Q: Which residue of the target should a newcomer look at first, and what are the two proteins?

A: Look first at a phenylalanine standing in an exposed loop, just before a proline and a glycine. It belongs to the bacterial transcription termination/antitermination protein NusG, and a designed three-helix miniprotein covers it. The structures and the changes in binding discussed here are all computed by a model that predicts the complex; none has been measured.

Q: Here are the sequences, starting with the target.
Target, NusG: MEKNWYVVHTYSGYENKVKTNLEKRLESMDMSDKIFRVLVPVEEETEVKNGKSKQVTKKVFPGYVIVEMIMTDDSWYVVRNTPGVTGFVGSAGAGSKPTPLLPEEVEGILRQMGVEEPKADIDFELKESVKVKEGPFANFIGTVEDIHADKQKLKVHVNMFGRETPVELDFTQVEKL
Binder, starting design: MTDEEKGRILIKFFLIMSYYLKNGYSEEEVEDLRDIFLEYVKDDPELRKEIEELADELKRRYQ

Folding the sequences together gives this model.
């Protein structure tokens, strides 16, 4: 049984309360060997108001927390019955275990929470095929449609189930095919 | 489609829809994303219902 990250649905505004409640239950219910970290993902954004910019902290997933845990019937029960928890994301039906986040999906979330931004030393060409290697679009294939080298950003037409969707990505989020 | 594959689709929808809503994509773009996923799972009414419920919940959370 492996340690994975799971998405847990909470009541709106309860994210930090759920984090605290679950952390208390780890000791009282002897789950410290199954449930490890409970995170409320946030990021910094620049907000312009009255002509001035300021940095604000926003939740990446309002109404959700992510939990690092070994999934068993007991650990599932402890999380599910924590006050403020309404369920797990990724359960396909009654009685099915929730699907965890992939490592490449989690890496993007954790990086945004205050990790160094890596520099990319890779040149891209228009119409080049790329694979998204981290973030929400991880593992999709796309075509480079625009390059903003000064910002290290790409406009990629990502193929989702046979349909192209434009997405702006960092150079560090893609790899050449 | 296995339960693992369905769960994977739900997680991918969660991540991408959250990305769209967080980054201020237009309502048309959000609906296009929803339609892409609903078409992909068109033969599974239960999974379609779960995607629609998740979409509605996410829209509420970012509003």
């Amino acid at each position: 049984m492996e340690k994975n990250w799971y998405v847990v649905h909470t009541y709106s505004g309860y994210e930090n309360k759920v984090k605290t409640n679950l952390e208390k239950r780890l000791e009282s219910m002897d789950m410290s060997d199954k449930i490890f970290r409970v995170l409320v993902p946030v990021e910094e954004e620049t907000e312009v108001k009255n002509g001035k910019s300021k940095q604000v902290t926003k939740k990446v997933f309002p109404g959700y927390v992510i939990v690092e845990m070994i999934m068993t019937d007991d650990s599932w029960y402890v999380v599910r019955n924590t006050p403020g928890v309404t369920g797990f994301v990724g359960s396909a039906g009654a009685g099915s275990k929730p699907t965890p986040l992939l490592p490449e999906e989690v890496e993007g979330i954790l990086r945004q929470m205050g990790v160094e931004e890596p520099k990319a030393d890779i040149d891209f060409e228009l119409k080049e095929s790329v694979k998204v290697k981290e973030g929400p679009f991880a593992n999709f294939i796309g075509t480079v449609e625009d390059i903003h080298a000064d910002k290290q950003k790409l406009k990629v037409h990502v193929n989702m189930f046979g349909r192209e969707t434009p997405v702006e990505l960092d150079f560090t989020q893609v790899e050449k095919l | 489609m296995t339960d693992e594959e369905k769960g994977r689709i739900l997680i991918k929808f969660f991540l991408i829809m959250s990305y769209y809503l967080k980054n201020g994509y237009s309502e048309e773009e959000v609906e296009d994303l929803r339609d892409i996923f609903l078409e992909y799972v068109k033969d599974d009414p239960e999974l379609r219902k779960e995607i629609e419920e998740l979409a509605d919940e996410l829209k509420r959370r970012y509003q």
Where does that phenylalanine fall, and what surrounds it?

A: It is the target's F61. In the starting model, the binder's F14, L15 and S18, all on helix 1, pack on it. Nearby lie the target's Y64, V89, L101 and P136, with F137 and F140 further along. Charged and polar target residues, including E43, K58, H9 and E105, sit around this greasy surface. The binder's helix 1 makes most of the contacts, while helices 2 and 3 reach the edges.

Q: Begin on helix 3 of the binder, with L to A at position 58. L58 packs against the target's Y64. What does the model say about the mutation?

A: It is computed to be unfavorable, so the parent sequence remains the starting design. A58 has no steady contact with the target. Alanine is probably too small to cover the tyrosine ring.

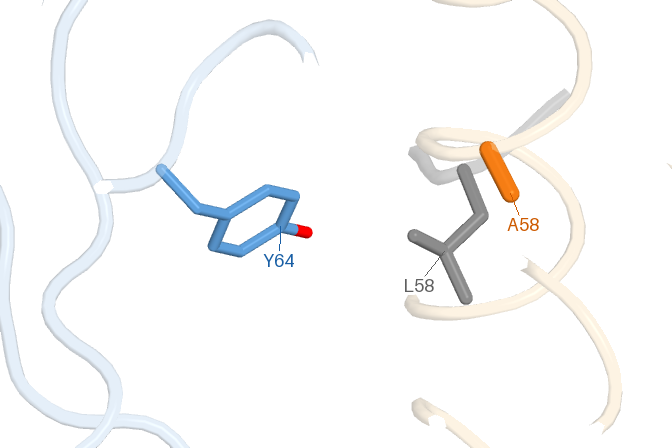
Close-up of L58A beside the target's Y64, with the old side chain in gray, the new one in orange and the target's residues in blue. Here and below, any dashes link polar atoms that lie close in one sampled model; the description keeps to bonds found in a majority of the models.

Q: Next, L to K at position 15, on helix 1. In the parent sequence, L15 packs among the target's F61, L101, E105 and P136. How does this variant fare?

A: Predicted binding is far weaker, and the parent sequence is kept. The model cannot place K15 with any confidence. A likely reason is that a charged lysine pays a high price for entering a mostly greasy pocket, even with E105 at its edge.

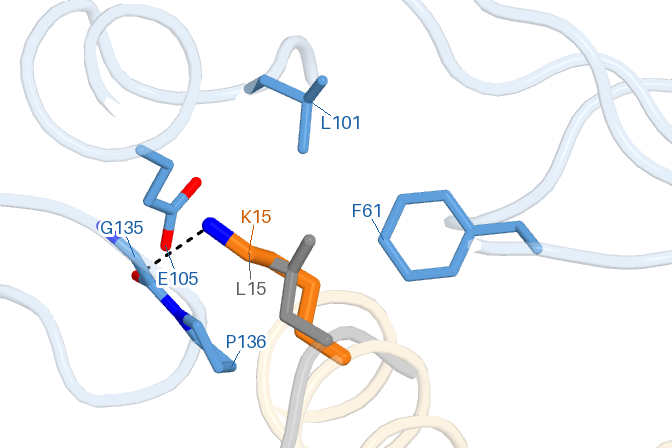
Close-up of L15K with the target's F61, L101, E105, G135 and P136.

Q: One helical turn back from there is F14, which packs on the target's V7, F61, Y64 and V89. What follows from F to I at position 14?

A: The mutation is predicted to be severely damaging, and the parent sequence does not change. I14 still packs on Y64 and V89 but no longer touches V7 or F61. Elsewhere, L10 and I11 lose their packing on G90, while R8, Y20 and Y25 pick up new contacts that evidently do not compensate. Isoleucine is greasy too, so the likely shortfall is the size and flat aromatic face of phenylalanine.

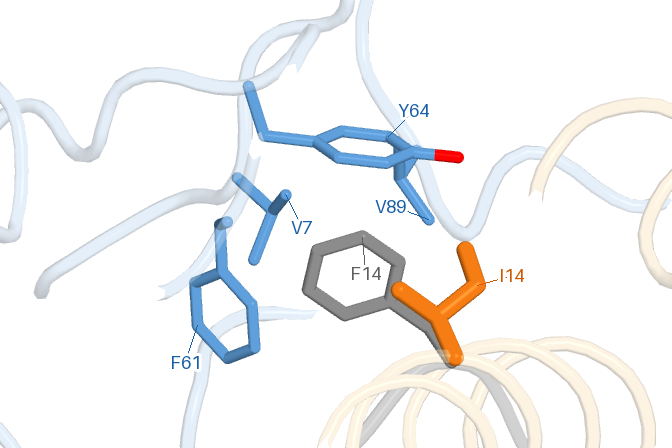
Close-up of F14I with the target's V7, F61, Y64 and V89.

Q: K to R at position 12 keeps the positive charge. K12, on helix 1, forms a salt bridge with the target's E105, hydrogen-bonds to the backbone of P136 and A138, and packs on F140. What is its predicted effect?

A: Almost none: the mutation is tolerated in the model, and the parent sequence stays in place. R12 reproduces every one of those contacts. The two side chains share a charge and a long reach, which probably makes them interchangeable here.

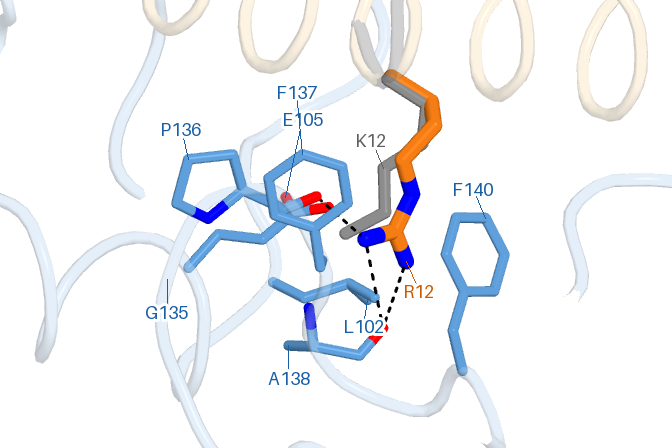
Close-up of K12R with the target's L102, E105, G135, P136, F137, A138 and F140.

Q: Back to helix 3, with R to A at position 61. R61 hydrogen-bonds to the target's H9 and to the backbone of T10, and packs on S12, P62 and G63. What happens when that side chain is cut short?

A: The variant is predicted to bind about as well as the parent sequence, which is retained. A61 keeps only the packing on P62, and neighboring E57 loses its hydrogen bond to H9. The arginine's many contacts therefore seem to contribute little overall.

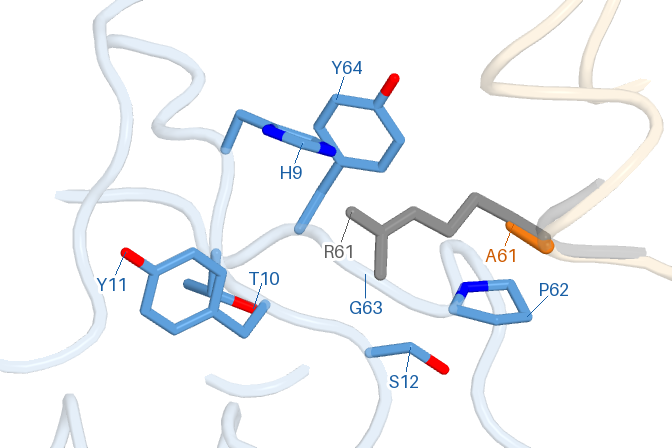
Close-up of R61A with the target's H9, T10, Y11, S12, P62, G63 and Y64.

Q: Now I to D at position 16 on helix 1, where I16 packs against the target's P136, F137 and F140. How does the model judge it?

A: As a much poorer predicted binder, so the parent sequence stands. D16 has no reliable placement in the model. Aspartate is small and charged, and it probably cannot replace a greasy side chain facing two phenylalanines and a proline.

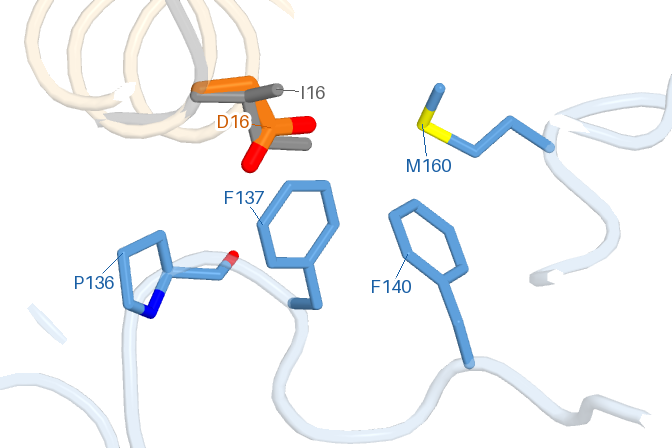
Close-up of I16D, laid onto the earlier design's pose, with the target's P136, F137, F140 and M160.

Q: Return to position 61, still R in the parent sequence, and make it E. This reverses the charge that faces H9, T10, S12, P62 and G63 of the target. What is the result?

A: Predicted binding is stronger, and this variant becomes the new parent sequence. E61 hydrogen-bonds to H9 and S12 while still packing on S12, P62 and G63, and E57 gains a hydrogen bond to Y64. Since alanine here makes little difference, the benefit probably comes from what glutamate adds, rather than from the loss of arginine.

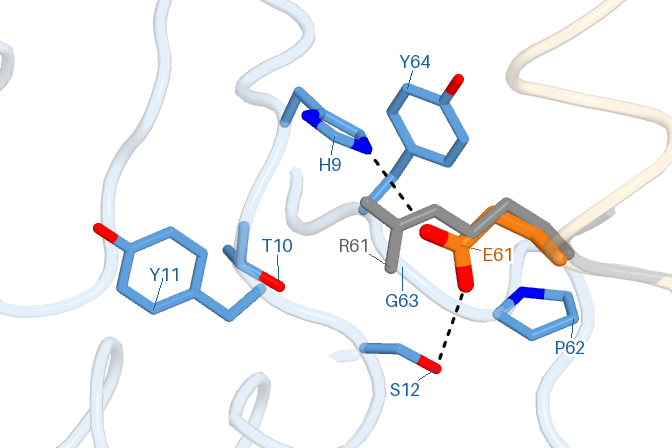
Close-up of R61E with the target's H9, T10, Y11, S12, P62, G63 and Y64.

Q: With E61 in place, consider L to Y at position 58. L58 still packs on the target's Y64. What does a larger, aromatic side chain do there?

A: It is computed to be strongly unfavorable, and the parent sequence with E61 carries on. Y58 hydrogen-bonds to the backbone of P62 but gives up the packing on Y64, and E57 loses its hydrogen bond to that same tyrosine. Y19 gains packing on V167. Tyrosine is probably too bulky for this spot, just as alanine seems too small.

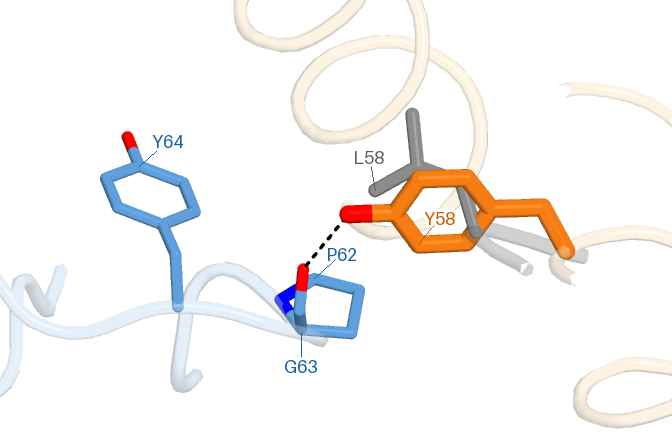
Close-up of L58Y with the target's P62, G63 and Y64.

Q: At the far end of helix 1, K22 forms a salt bridge with the target's E43 and packs on V60. What about K to H at position 22?

A: This mutation is predicted to be advantageous, so the parent sequence now carries both E61 and H22. H22 hydrogen-bonds to E43 and packs on E43 and K58, and its own backbone hydrogen-bonds to K58. One plausible reason is charge: histidine is less positive than lysine, which should suit a place beside the target's K58 while still allowing a bond to E43.

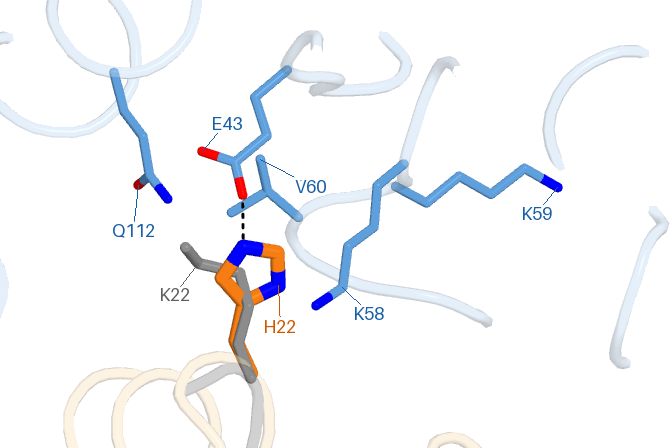
Close-up of K22H with the target's E43, K58, K59, V60 and Q112.

Q: Take Y to F at position 19 on helix 1, which removes only a hydroxyl. Y19 packs on the target's P136 and F137. Does the model register the difference?

A: Hardly; the variant is predicted to bind about equally well, and the parent sequence is unchanged. F19 packs on P136 and F137 as before and adds V167, while Y25 gains a hydrogen bond to the backbone of E168. The aromatic ring probably matters more here than the hydroxyl.

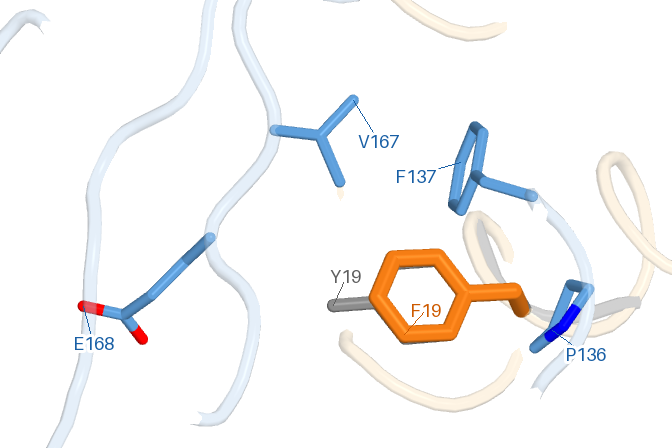
Close-up of Y19F with the target's P136, F137, V167 and E168.

Q: On helix 3, Y62 hydrogen-bonds to the backbone of the target's V60 and packs on P62. What comes of Y to K at position 62?

A: It makes a poorer predicted binder, and the parent sequence holds. K62 finds no steady contact with the target. H22, on another helix, also loses its contacts with E43 and K58. Lysine has no aromatic ring to lay against the proline, which may account for part of the loss.

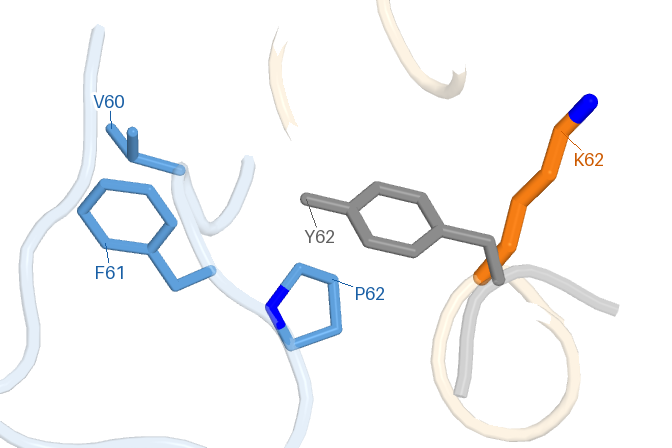
Close-up of Y62K with the target's V60, F61 and P62.

Q: Y20, on helix 1, sits at the margin, with only slight contact to the target's F137, M160 and T165. What does Y to F at position 20 do?

A: The mutation is predicted to be neutral, and the parent sequence is not replaced. F20 packs more firmly on F137 and T165, yet this brings no visible gain. The hydroxyl seems dispensable, and the contacts do not show why the extra packing fails to help.

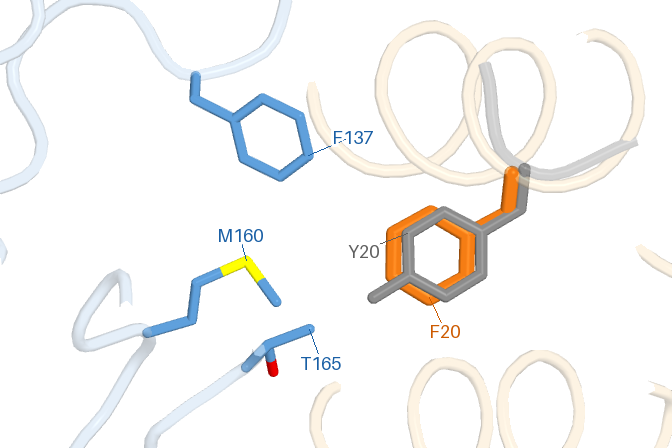
Close-up of Y20F with the target's F137, M160 and T165.

Q: The parent sequence has changed since K to R at position 12 was first considered. K12 still bridges to the target's E105, hydrogen-bonds to the backbone of P136 and A138, and packs on F140. Is the mutation read differently beside E61 and H22?

A: No, it is again computed to be about even, so K12 stays in the parent sequence. R12 repeats all of the lysine's contacts. The similarity of the two side chains probably explains this in either background.

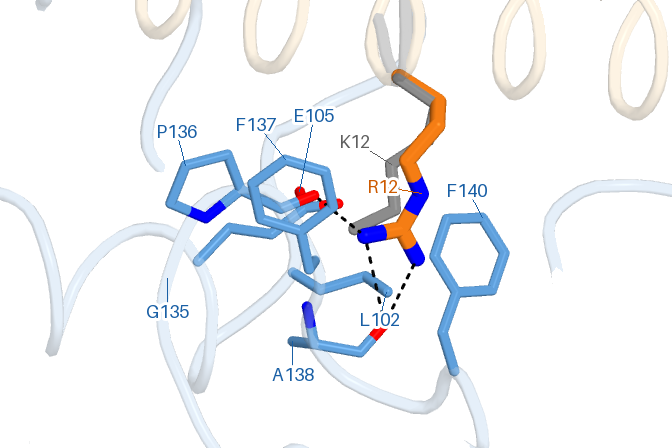
Close-up of K12R in the later parent sequence, with the target's L102, E105, G135, P136, F137, A138 and F140.

Q: Then remove the charge altogether, with K to Q at position 12. What becomes of the same set of contacts to E105, P136, A138 and F140?

A: Glutamine, too, is tolerated in the prediction, and the parent sequence keeps its lysine. Q12 retains the packing on F140 but loses the salt bridge and both backbone hydrogen bonds. Those polar contacts look impressive, yet they appear to add little net binding, perhaps because a charged side chain must give up water to make them.

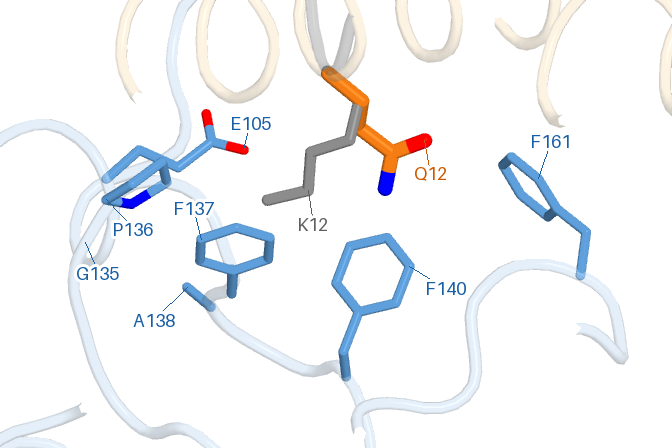
Close-up of K12Q with the target's E105, G135, P136, F137, A138, F140 and F161.

Q: On helix 2, I36 packs against the target's M160 and R163. What does the model make of I to E at position 36?

A: It predicts little change in binding, so the parent sequence continues with I36. E36 forms a salt bridge with R163 and packs on it, but contact with M160 is lost, both from this position and from L33. The gain in charge pairing probably offsets the lost greasy packing.

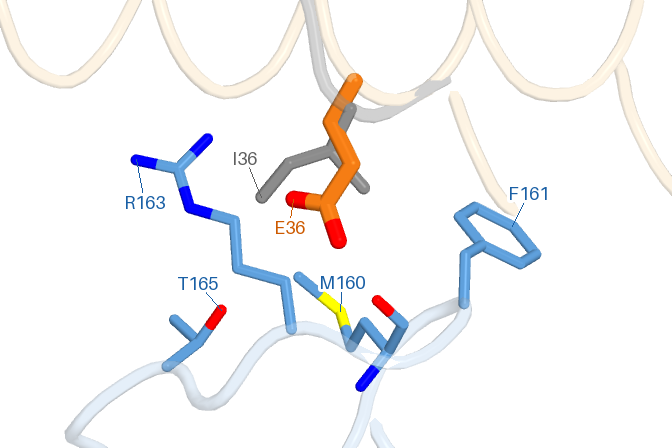
Close-up of I36E with the target's M160, F161, R163 and T165.

Q: E53, on helix 3, has no steady contact with the target. What is predicted for E to R at position 53?

A: The variant is a better predicted binder and becomes the parent sequence, now with E61, H22 and R53. R53 does not touch the target steadily either. The only listed shifts are distant: D3 now packs on A92, and L10 no longer does. These contacts do not explain the improvement, so its cause stays open.

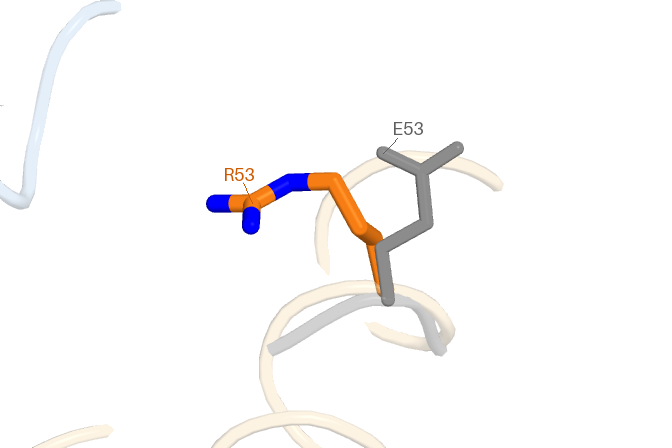
Close-up of E53R, where no target residue is near enough to be drawn.

Q: Finally for helix 2, Y40 packs on the target's F161. How does Y to F at position 40 compare?

A: The two are predicted to bind about equally, and the parent sequence keeps Y40. F40 packs on F161 just as the tyrosine does. An aromatic ring seems to be enough here, with or without the hydroxyl.

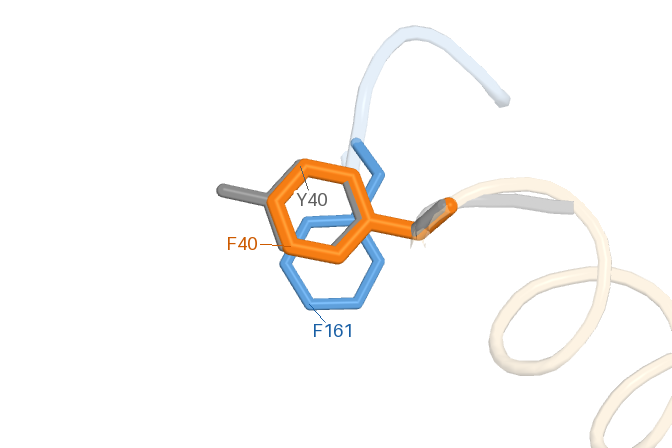
Close-up of Y40F with the target's F161.

Q: Which design stands as the overall best, and how does it compare with the start?

A: It is the parent sequence carrying R61E, K22H and E53R, and its predicted binding is far stronger than that of the starting design. Each of the three mutations was favorable in the model when added alone to the parent of its time.
Final design: MTDEEKGRILIKFFLIMSYYLHNGYSEEEVEDLRDIFLEYVKDDPELRKEIERLADELKREYQ

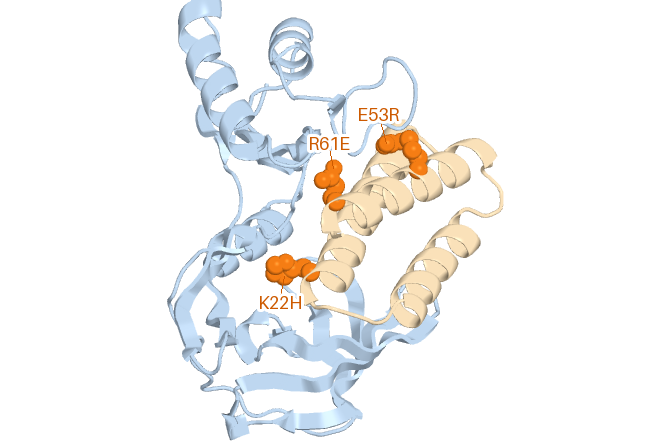
The whole final complex, with the target in pale blue, the binder in pale orange and the side chains that differ from the start as orange spheres.

Q: What, then, does this face of NusG want from a binder?

A: The predictions favor a greasy helix 1 at the center. F14 should stay large and aromatic against the target's V7, F61, Y64 and V89, since even isoleucine falls well short. L15 and I16 need to be apolar, and the charged replacements tried there, lysine and aspartate, are best avoided. On helix 3, position 58 favors leucine over both the smaller alanine and the larger tyrosine, and Y62 is worth keeping in preference to lysine.

Around that core, polar side chains pay off selectively. Glutamate at 61 suits the target's H9 and S12, and histidine at 22 suits E43 and K58. A long list of polar contacts is no guarantee, however: R61 could be cut back to alanine, and K12 changed to glutamine, at little predicted cost.

Several positions leave room for choice. Aromatic residues with or without a hydroxyl serve at 19, 20 and 40, and position 36 accepts isoleucine or glutamate. Arginine at 53 is favored as well, but without a contact to explain it, that is a result to note rather than a rule to carry elsewhere.